User: How can a helical minibinder grip a site made of loops and short strands, where oily side chains lie beside backbone groups that need hydrogen-bond partners? The target is a head decoration protein from Actinomycetes.

Target sequence: MTDIGVYETQFQSENLAWDLSSPGVPFTDGGTLDVSLFTQAQHFAKGYIPAGTVLGKKTSTGLLGPYLNTASDGRETAVGILRASVHVIQPNGTQKAKVGCALLKAFAVISVSKLPFTSATAAAGGYIDTAGQADLPTIFFAA

Starting binder: SRQVERFMDRALRHILRETNGRPMSPEEQARYAAMIRAVAEQHPRLVRRALRRMERRAGRHLARFLRRVRREIQ

Here is the predicted structure of the unmutated complex.
């Protein structure tokens, strides 16, 4: 039975084409996104931060933002990959400040070509690069 | 554990598919070896077994690489 009749067009079902993992195998953890570290135009133009966003932790707060190798606040070290998309625009149109999330930390198989962001589409981060892959050594990044 | 074994087998199957019998670049070799070694730090016997299983299925280039990495694992 379908229940899609209650969703607006700006809500998105999960696109997990990048997740090639065996079900139940990846290690996941919880965290809190600091939405102010993300850029609306790059990261949540449709009102959500997509699953597959590569995350780094701001050391001063312990909160998660987009991984960016050139950052200097702790986000220069990748700590996981966002497991499920997170809506960050409230019904009244305002941006949430913080949102709980789940992230993949180990034993995942990830298709790099199907991840939501690249350096071209999201210069402010959230994409994977060689340095970020090295930060996540028990995740396999497939082409 | 069984989850780590499933991860290794799946990752190695993707490596087999991506390499498709061709020689791997040095960059590919370094990337694959780094992942294999990282898992082997906590699960050396499991990783060695997974590597041996894949060696039997792999073509000569991949089999030689996996054998080399396996011999570096205690």
């Amino acid at each position: 039975m379908t229940d899609i009749g209650v969703y607006e067009t700006q809500f998105q079902s999960e696109n997990l084409a990048w997740d090639l993992s065996s079900p139940g195998v990846p290690f996941t953890d919880g965290g809190t996104l600091d939405v102010s570290l993300f850029t609306q135009a790059q990261h949540f133009a449709k009102g959500y931060i997509p699953a597959g966003t590569v995350l780094g932790k701001k050391t001063s707060t312990g909160l998660l933002g987009p991984y960016l190798n050139t950052a200097s606040d702790g986000r220069e070290t990748a700590v996981g990959i966002l497991r499920a998309s997170v809506h960050v625009i409230q019904p009244n149109g305002t941006q949430k400040a913080k949102v709980g999330c789940a992230l993949l930390k180990a034993f995942a198989v990830i298709s790099v070509s199907k991840l939501p962001f690249t350096s071209a589409t999201a210069a402010a981060g959230g994409y994977i690069d060689t340095a970020g892959q090295a930060d996540l050594p028990t995740i396999f990044f497939a082409a | 554990s069984r989850q780590v074994e499933r991860f290794m087998d799946r990752a190695l199957r993707h490596i087999l598919r991506e390499t498709n019998g061709r020689p791997m670049s040095p960059e590919e070799q370094a990337r694959y070896a780094a992942m294999i070694r990282a898992v082997a730090e906590q699960h050396p016997r499991l990783v060695r077994r997974a590597l041996r299983r894949m060696e039997r299925r792999a073509g000569r280039h991949l089999a030689r690489f996996l054998r080399r990495v396996r011999r570096e694992i205690q």

Model: It has to cover the oily parts without stranding the polar ones. All structures and binding outcomes here are computed predictions, not measurements. The starting binder is the first baseline.

User: Binder R10 hydrogen-bonds to target L20's backbone and lies against S21, S22 and V109; binder R31 bonds to target F141's backbone. Is R10Y+R31S worth keeping?

Model: No, predicted binding declines sharply. No reliable pose emerges, perhaps because both arginine anchors are gone.

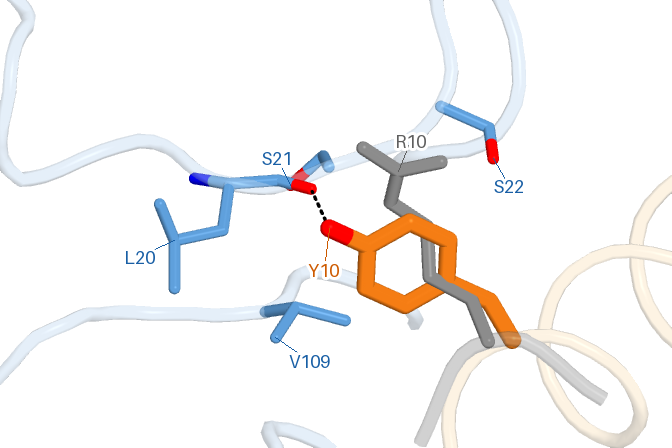
R10Y near target L20, S21, S22 and V109, with the old side chain gray, the new orange and the target blue. The close-ups each come from a single predicted structure, whose polar contacts are dashed; the text follows the consensus of the predictions, so the two can differ.

User: Binder Y32 rests on target F140. If I introduce R10Y+Y32R, does binding go down?

Model: Yes, it is predicted to drop steeply. The binder docks differently, with Y10 on target V25, F27 and F107, and R32 bonding to S22 and P23. The original arrangement may depend on either replaced residue.

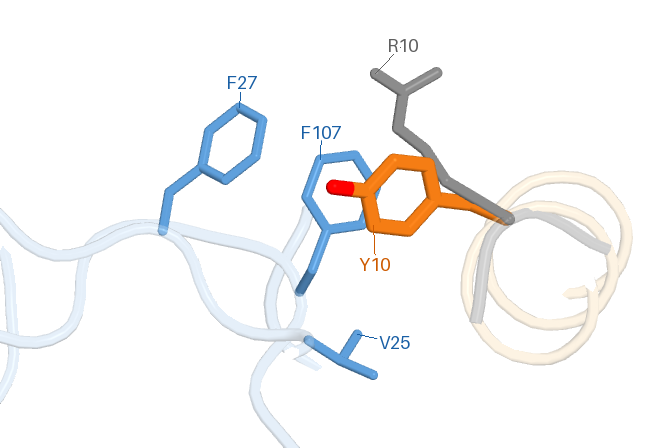
R10Y near target V25, F27 and F107, with the old binder overlaid on the new pose.

User: Binder R6 touches target V25, while binder E18 touches A142 and bonds to A143's backbone. How does R6Q+E18A compare with the baseline?

Model: It probably underperforms by far. Q6 still meets V25, but A18 makes no lasting contact, suggesting that the lost hydrogen bond matters.

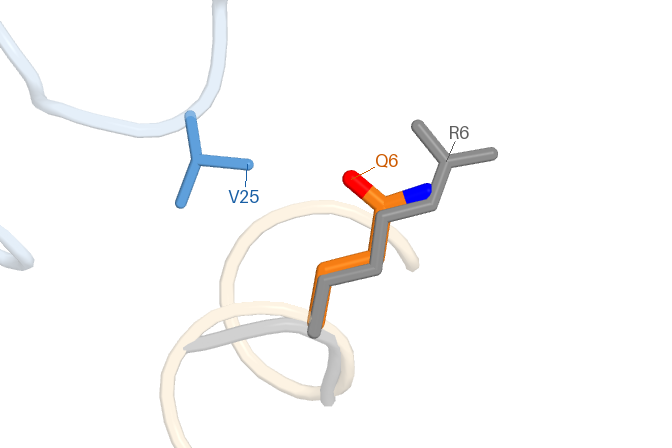
R6Q beside target V25.

User: Binder Q3 bonds to target G24's backbone, and binder M35 touches F140. With Q3R+M35F, is binding predicted to drop?

Model: No, it's predicted to rise, and this becomes the baseline. R3 bonds to the backbone of G24, V25 and P26 and lies against V25 and F27; F35 covers T138, I139 and F140. Arginine's multiple donors plausibly suit the loop's carbonyls, and the broad ring suits the strand, though their contributions can't be separated.

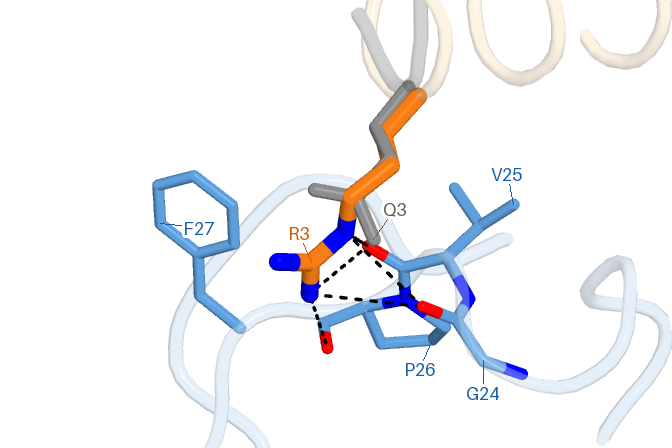
Q3R beside target G24, V25, P26 and F27.

User: Binder A11 sits against target F140. Is A11S+R31Q, which also replaces the F141 partner, deleterious?

Model: Yes, in the prediction. S11 keeps its contact, but Q31 only grazes target Q133 and F141, and binder F35 and V39 leave T138. Glutamine may be too short for the backbone bond.

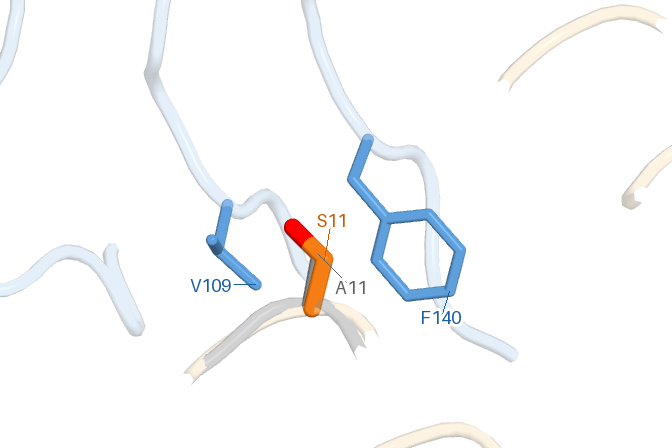
A11S beside target V109 and F140.

User: Would you expect R6M+E18R, at the residues meeting target V25 and A143, to loosen the hold?

Model: Yes, the modelled hold loosens. M6 retains V25, but R18 merely brushes A143, and binder H14 loses V109. Arginine probably cannot stand in for glutamate as a hydrogen-bond acceptor.

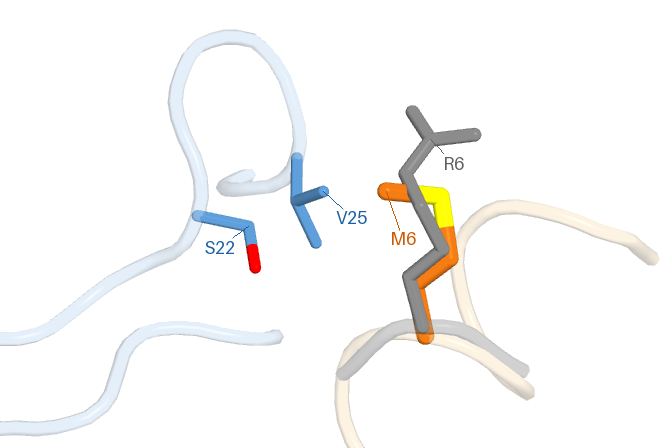
R6M beside target S22 and V25.

User: Binder F7 lies against target F107, A108, V109 and F140, and binder F35 covers T138 through F140. Is F7L+F35V worth adopting?

Model: No, computed binding declines greatly, with no dependable pose. Smaller oily residues may leave gaps without adding polar bonds.

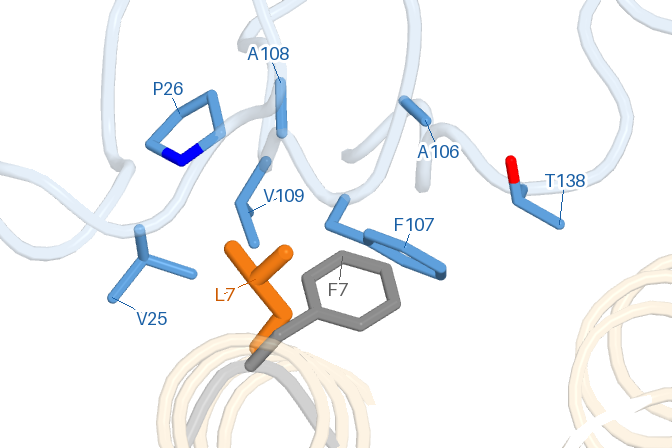
F7L near target F107, A108 and V109, overlaid on the baseline pose.

User: Binder A38 touches target P137. If I combine edits there and at F7, as F7M+A38Y, does binding go down?

Model: Yes, the predicted drop is large. M7 keeps only F107, while Y38 still reaches only P137. Methionine seemingly gives up the ring's coverage with nothing in return.

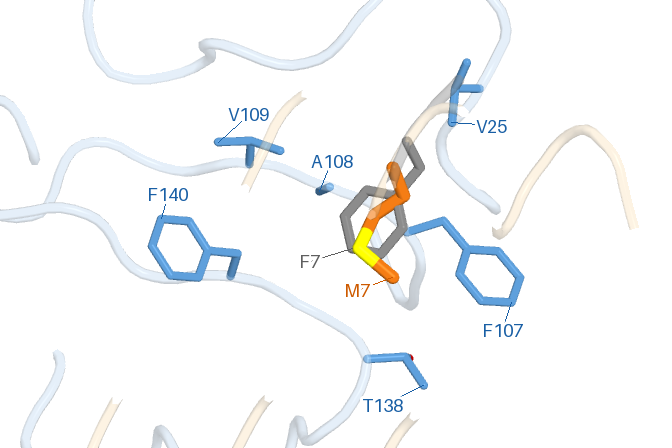
F7M near target F107, A108, V109 and F140.

User: Evaluate E18I+A38L, at the contacts with target A143 and P137.

Model: It probably falls far below the baseline. I18, unable to hydrogen-bond through its side chain, scarcely meets A143. L38 stays on P137, but binder F35 loses T138 and I139, possibly displaced by the added bulk.

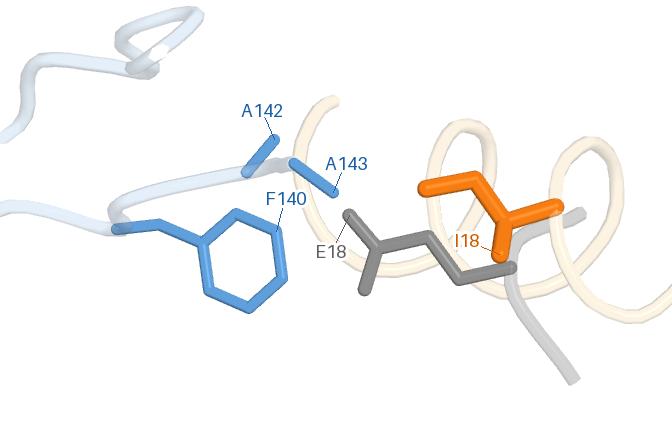
E18I near target F140, A142 and A143.

User: Binder H14 touches target L20, V109 and F140, overlapping F7's patch. Assuming F7N+H14R, is binding predicted to drop?

Model: No, it's predicted to rise, so both edits join the baseline. N7 touches S21 and bonds to the backbone of S22 and F107. R14 lies along L20, F140 and A142, and binder R10 gains a bond to S21's backbone. Asparagine's amide may repay the lost ring by bridging two loops, although R14 could share the credit.

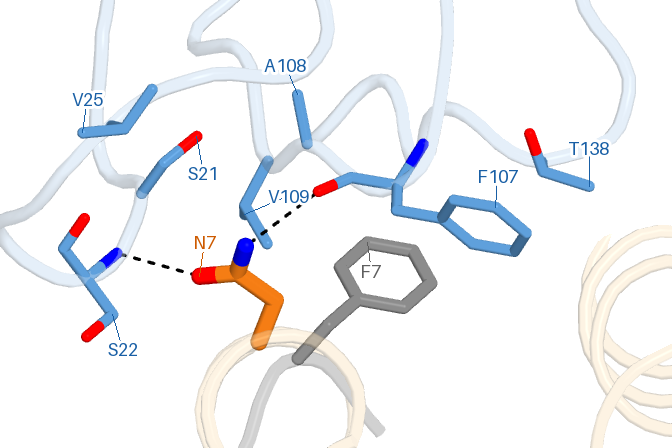
F7N near target S21, S22, F107 and V109.

User: Binder R10 now bonds to the backbone of target L20 and S21, and E18 still bonds to A143. Is R10Q+E18R deleterious?

Model: Yes, severely so in the model. No pose is trustworthy, perhaps because separate backbone anchors are disturbed together.

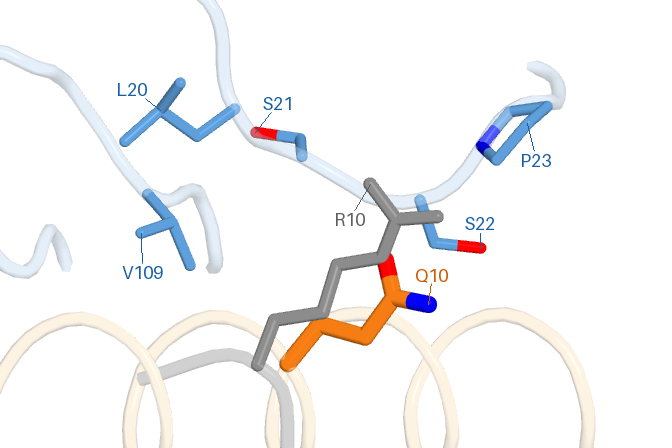
R10Q near target L20, S21 and S22, overlaid on the baseline pose.

User: Binder I15, like F35, presses on target F140. Would I15G+F35Q loosen the hold?

Model: Yes, it is expected to loosen greatly, and the placement is uncertain. Both edits remove oily cover from F140, and glycine may also destabilize the helix.

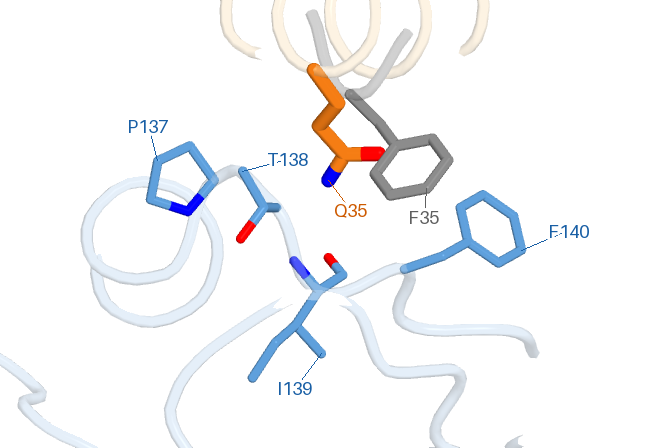
F35Q near target T138, I139 and F140, overlaid on the baseline pose.

User: Is I15V+E18A, at the contacts with target F140 and A143, worth keeping?

Model: No, predicted binding declines steeply, without a convincing pose. Valine is only a little smaller, but may add to the cost of losing glutamate's bond.

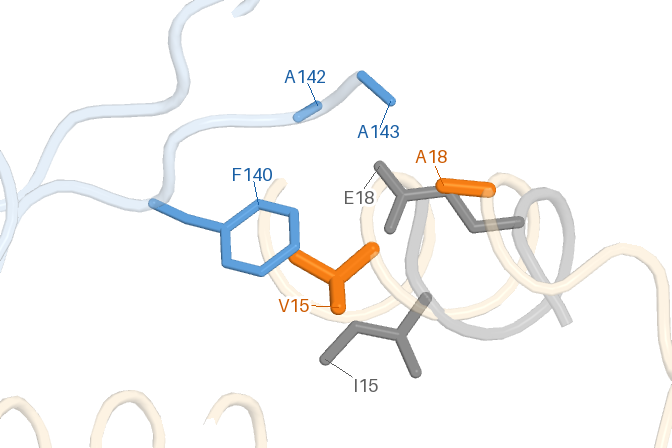
I15V+E18A near target F140, A142 and A143, overlaid on the baseline pose.

User: Binder H43, in a loop, touches target F107. If I introduce R10H+H43F, also changing the L20 and S21 partner, does binding go down?

Model: Yes, it drops heavily in the prediction. F43 keeps F107, but H10 only skims L20 and S22, and binder R3 loses contacts with G24 and V25. Histidine likely lacks arginine's reach.

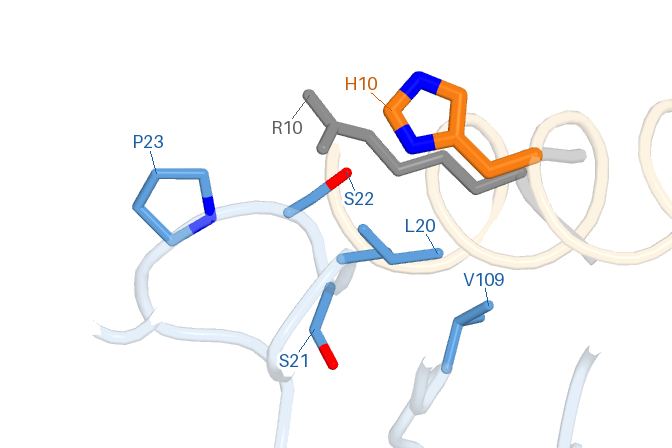
R10H near target L20, S21 and S22.

User: Binder N7 bridges target S22 and F107, and F35 spans T138 through F140. How does N7Q+F35M compare?

Model: It probably underperforms the baseline by a wide margin. With no credible pose, I can only suggest that the longer amide misfits the bridge or that methionine covers less strand.

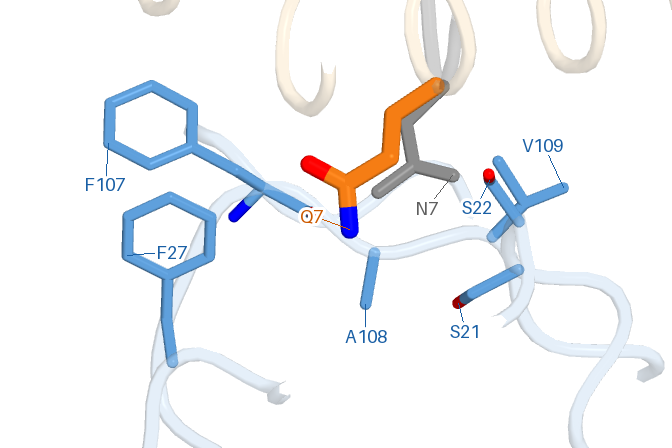
N7Q near target S21, S22 and F107, overlaid on the baseline pose.

User: Binder A11 and A38 touch target F140 and P137. Is binding predicted to drop with A11S+A38I?

Model: Yes, substantially. No clear pose forms, so contacts offer no explanation, though both sites may have little spare room.

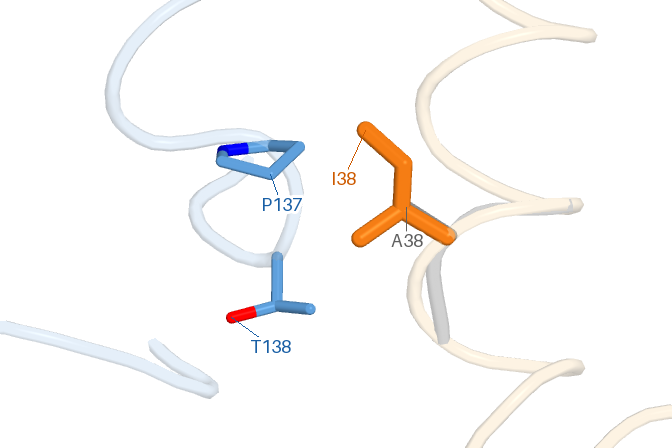
A38I near target P137 and T138, overlaid on the baseline pose.

User: Is A11N+E18L, at the contacts with target F140 and A143, deleterious?

Model: Yes, it is predicted to be strongly deleterious, with no settled pose. Asparagine may crowd F140, and leucine cannot supply glutamate's bond.

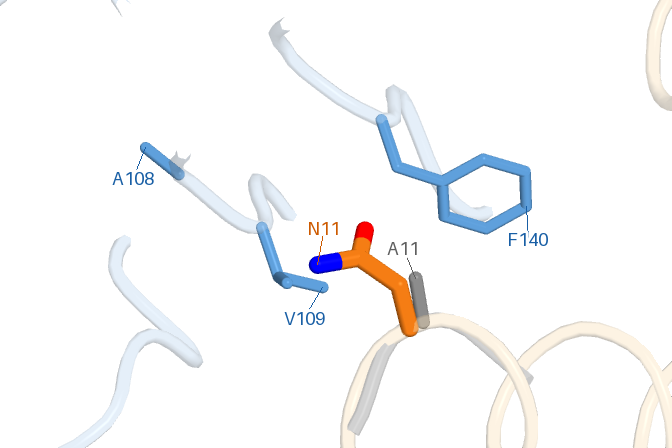
A11N near target A108, V109 and F140, overlaid on the baseline pose.

User: Which design is best overall, and what does this target want?

Model: The best carries Q3R+F7N+H14R+M35F. It has a confidently modelled interface and is predicted to bind better than the start.

Final binder: SRRVERNMDRALRRILRETNGRPMSPEEQARYAAFIRAVAEQHPRLVRRALRRMERRAGRHLARFLRRVRREIQ

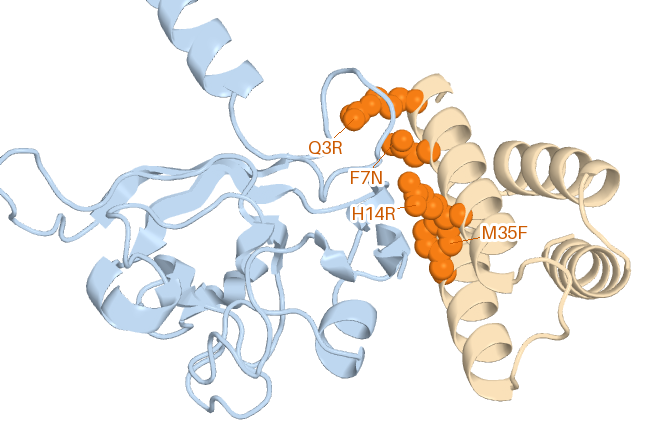
The final complex, with the target pale blue, the binder pale orange and the changed side chains as orange spheres.

The predictions favor backbone hydrogen bonds around an oily center. On the binder's first helix, R3 and R10 engage the target loop from L20 to V25, N7 bridges S22 and F107, and E18 holds A143. On the second helix, R31 bonds to F141. Target F140 is covered by binder A11, R14, I15, Y32 and aromatic F35, while V4, V39, Q42 and H43 meet target F107.

The predictions disfavor replacing R10, E18 or R31, reducing the cover on F140, enlarging A11 or A38, and putting leucine, methionine or glutamine at position 7. Every variant pairs its edits, so each preference for a single position remains an inference.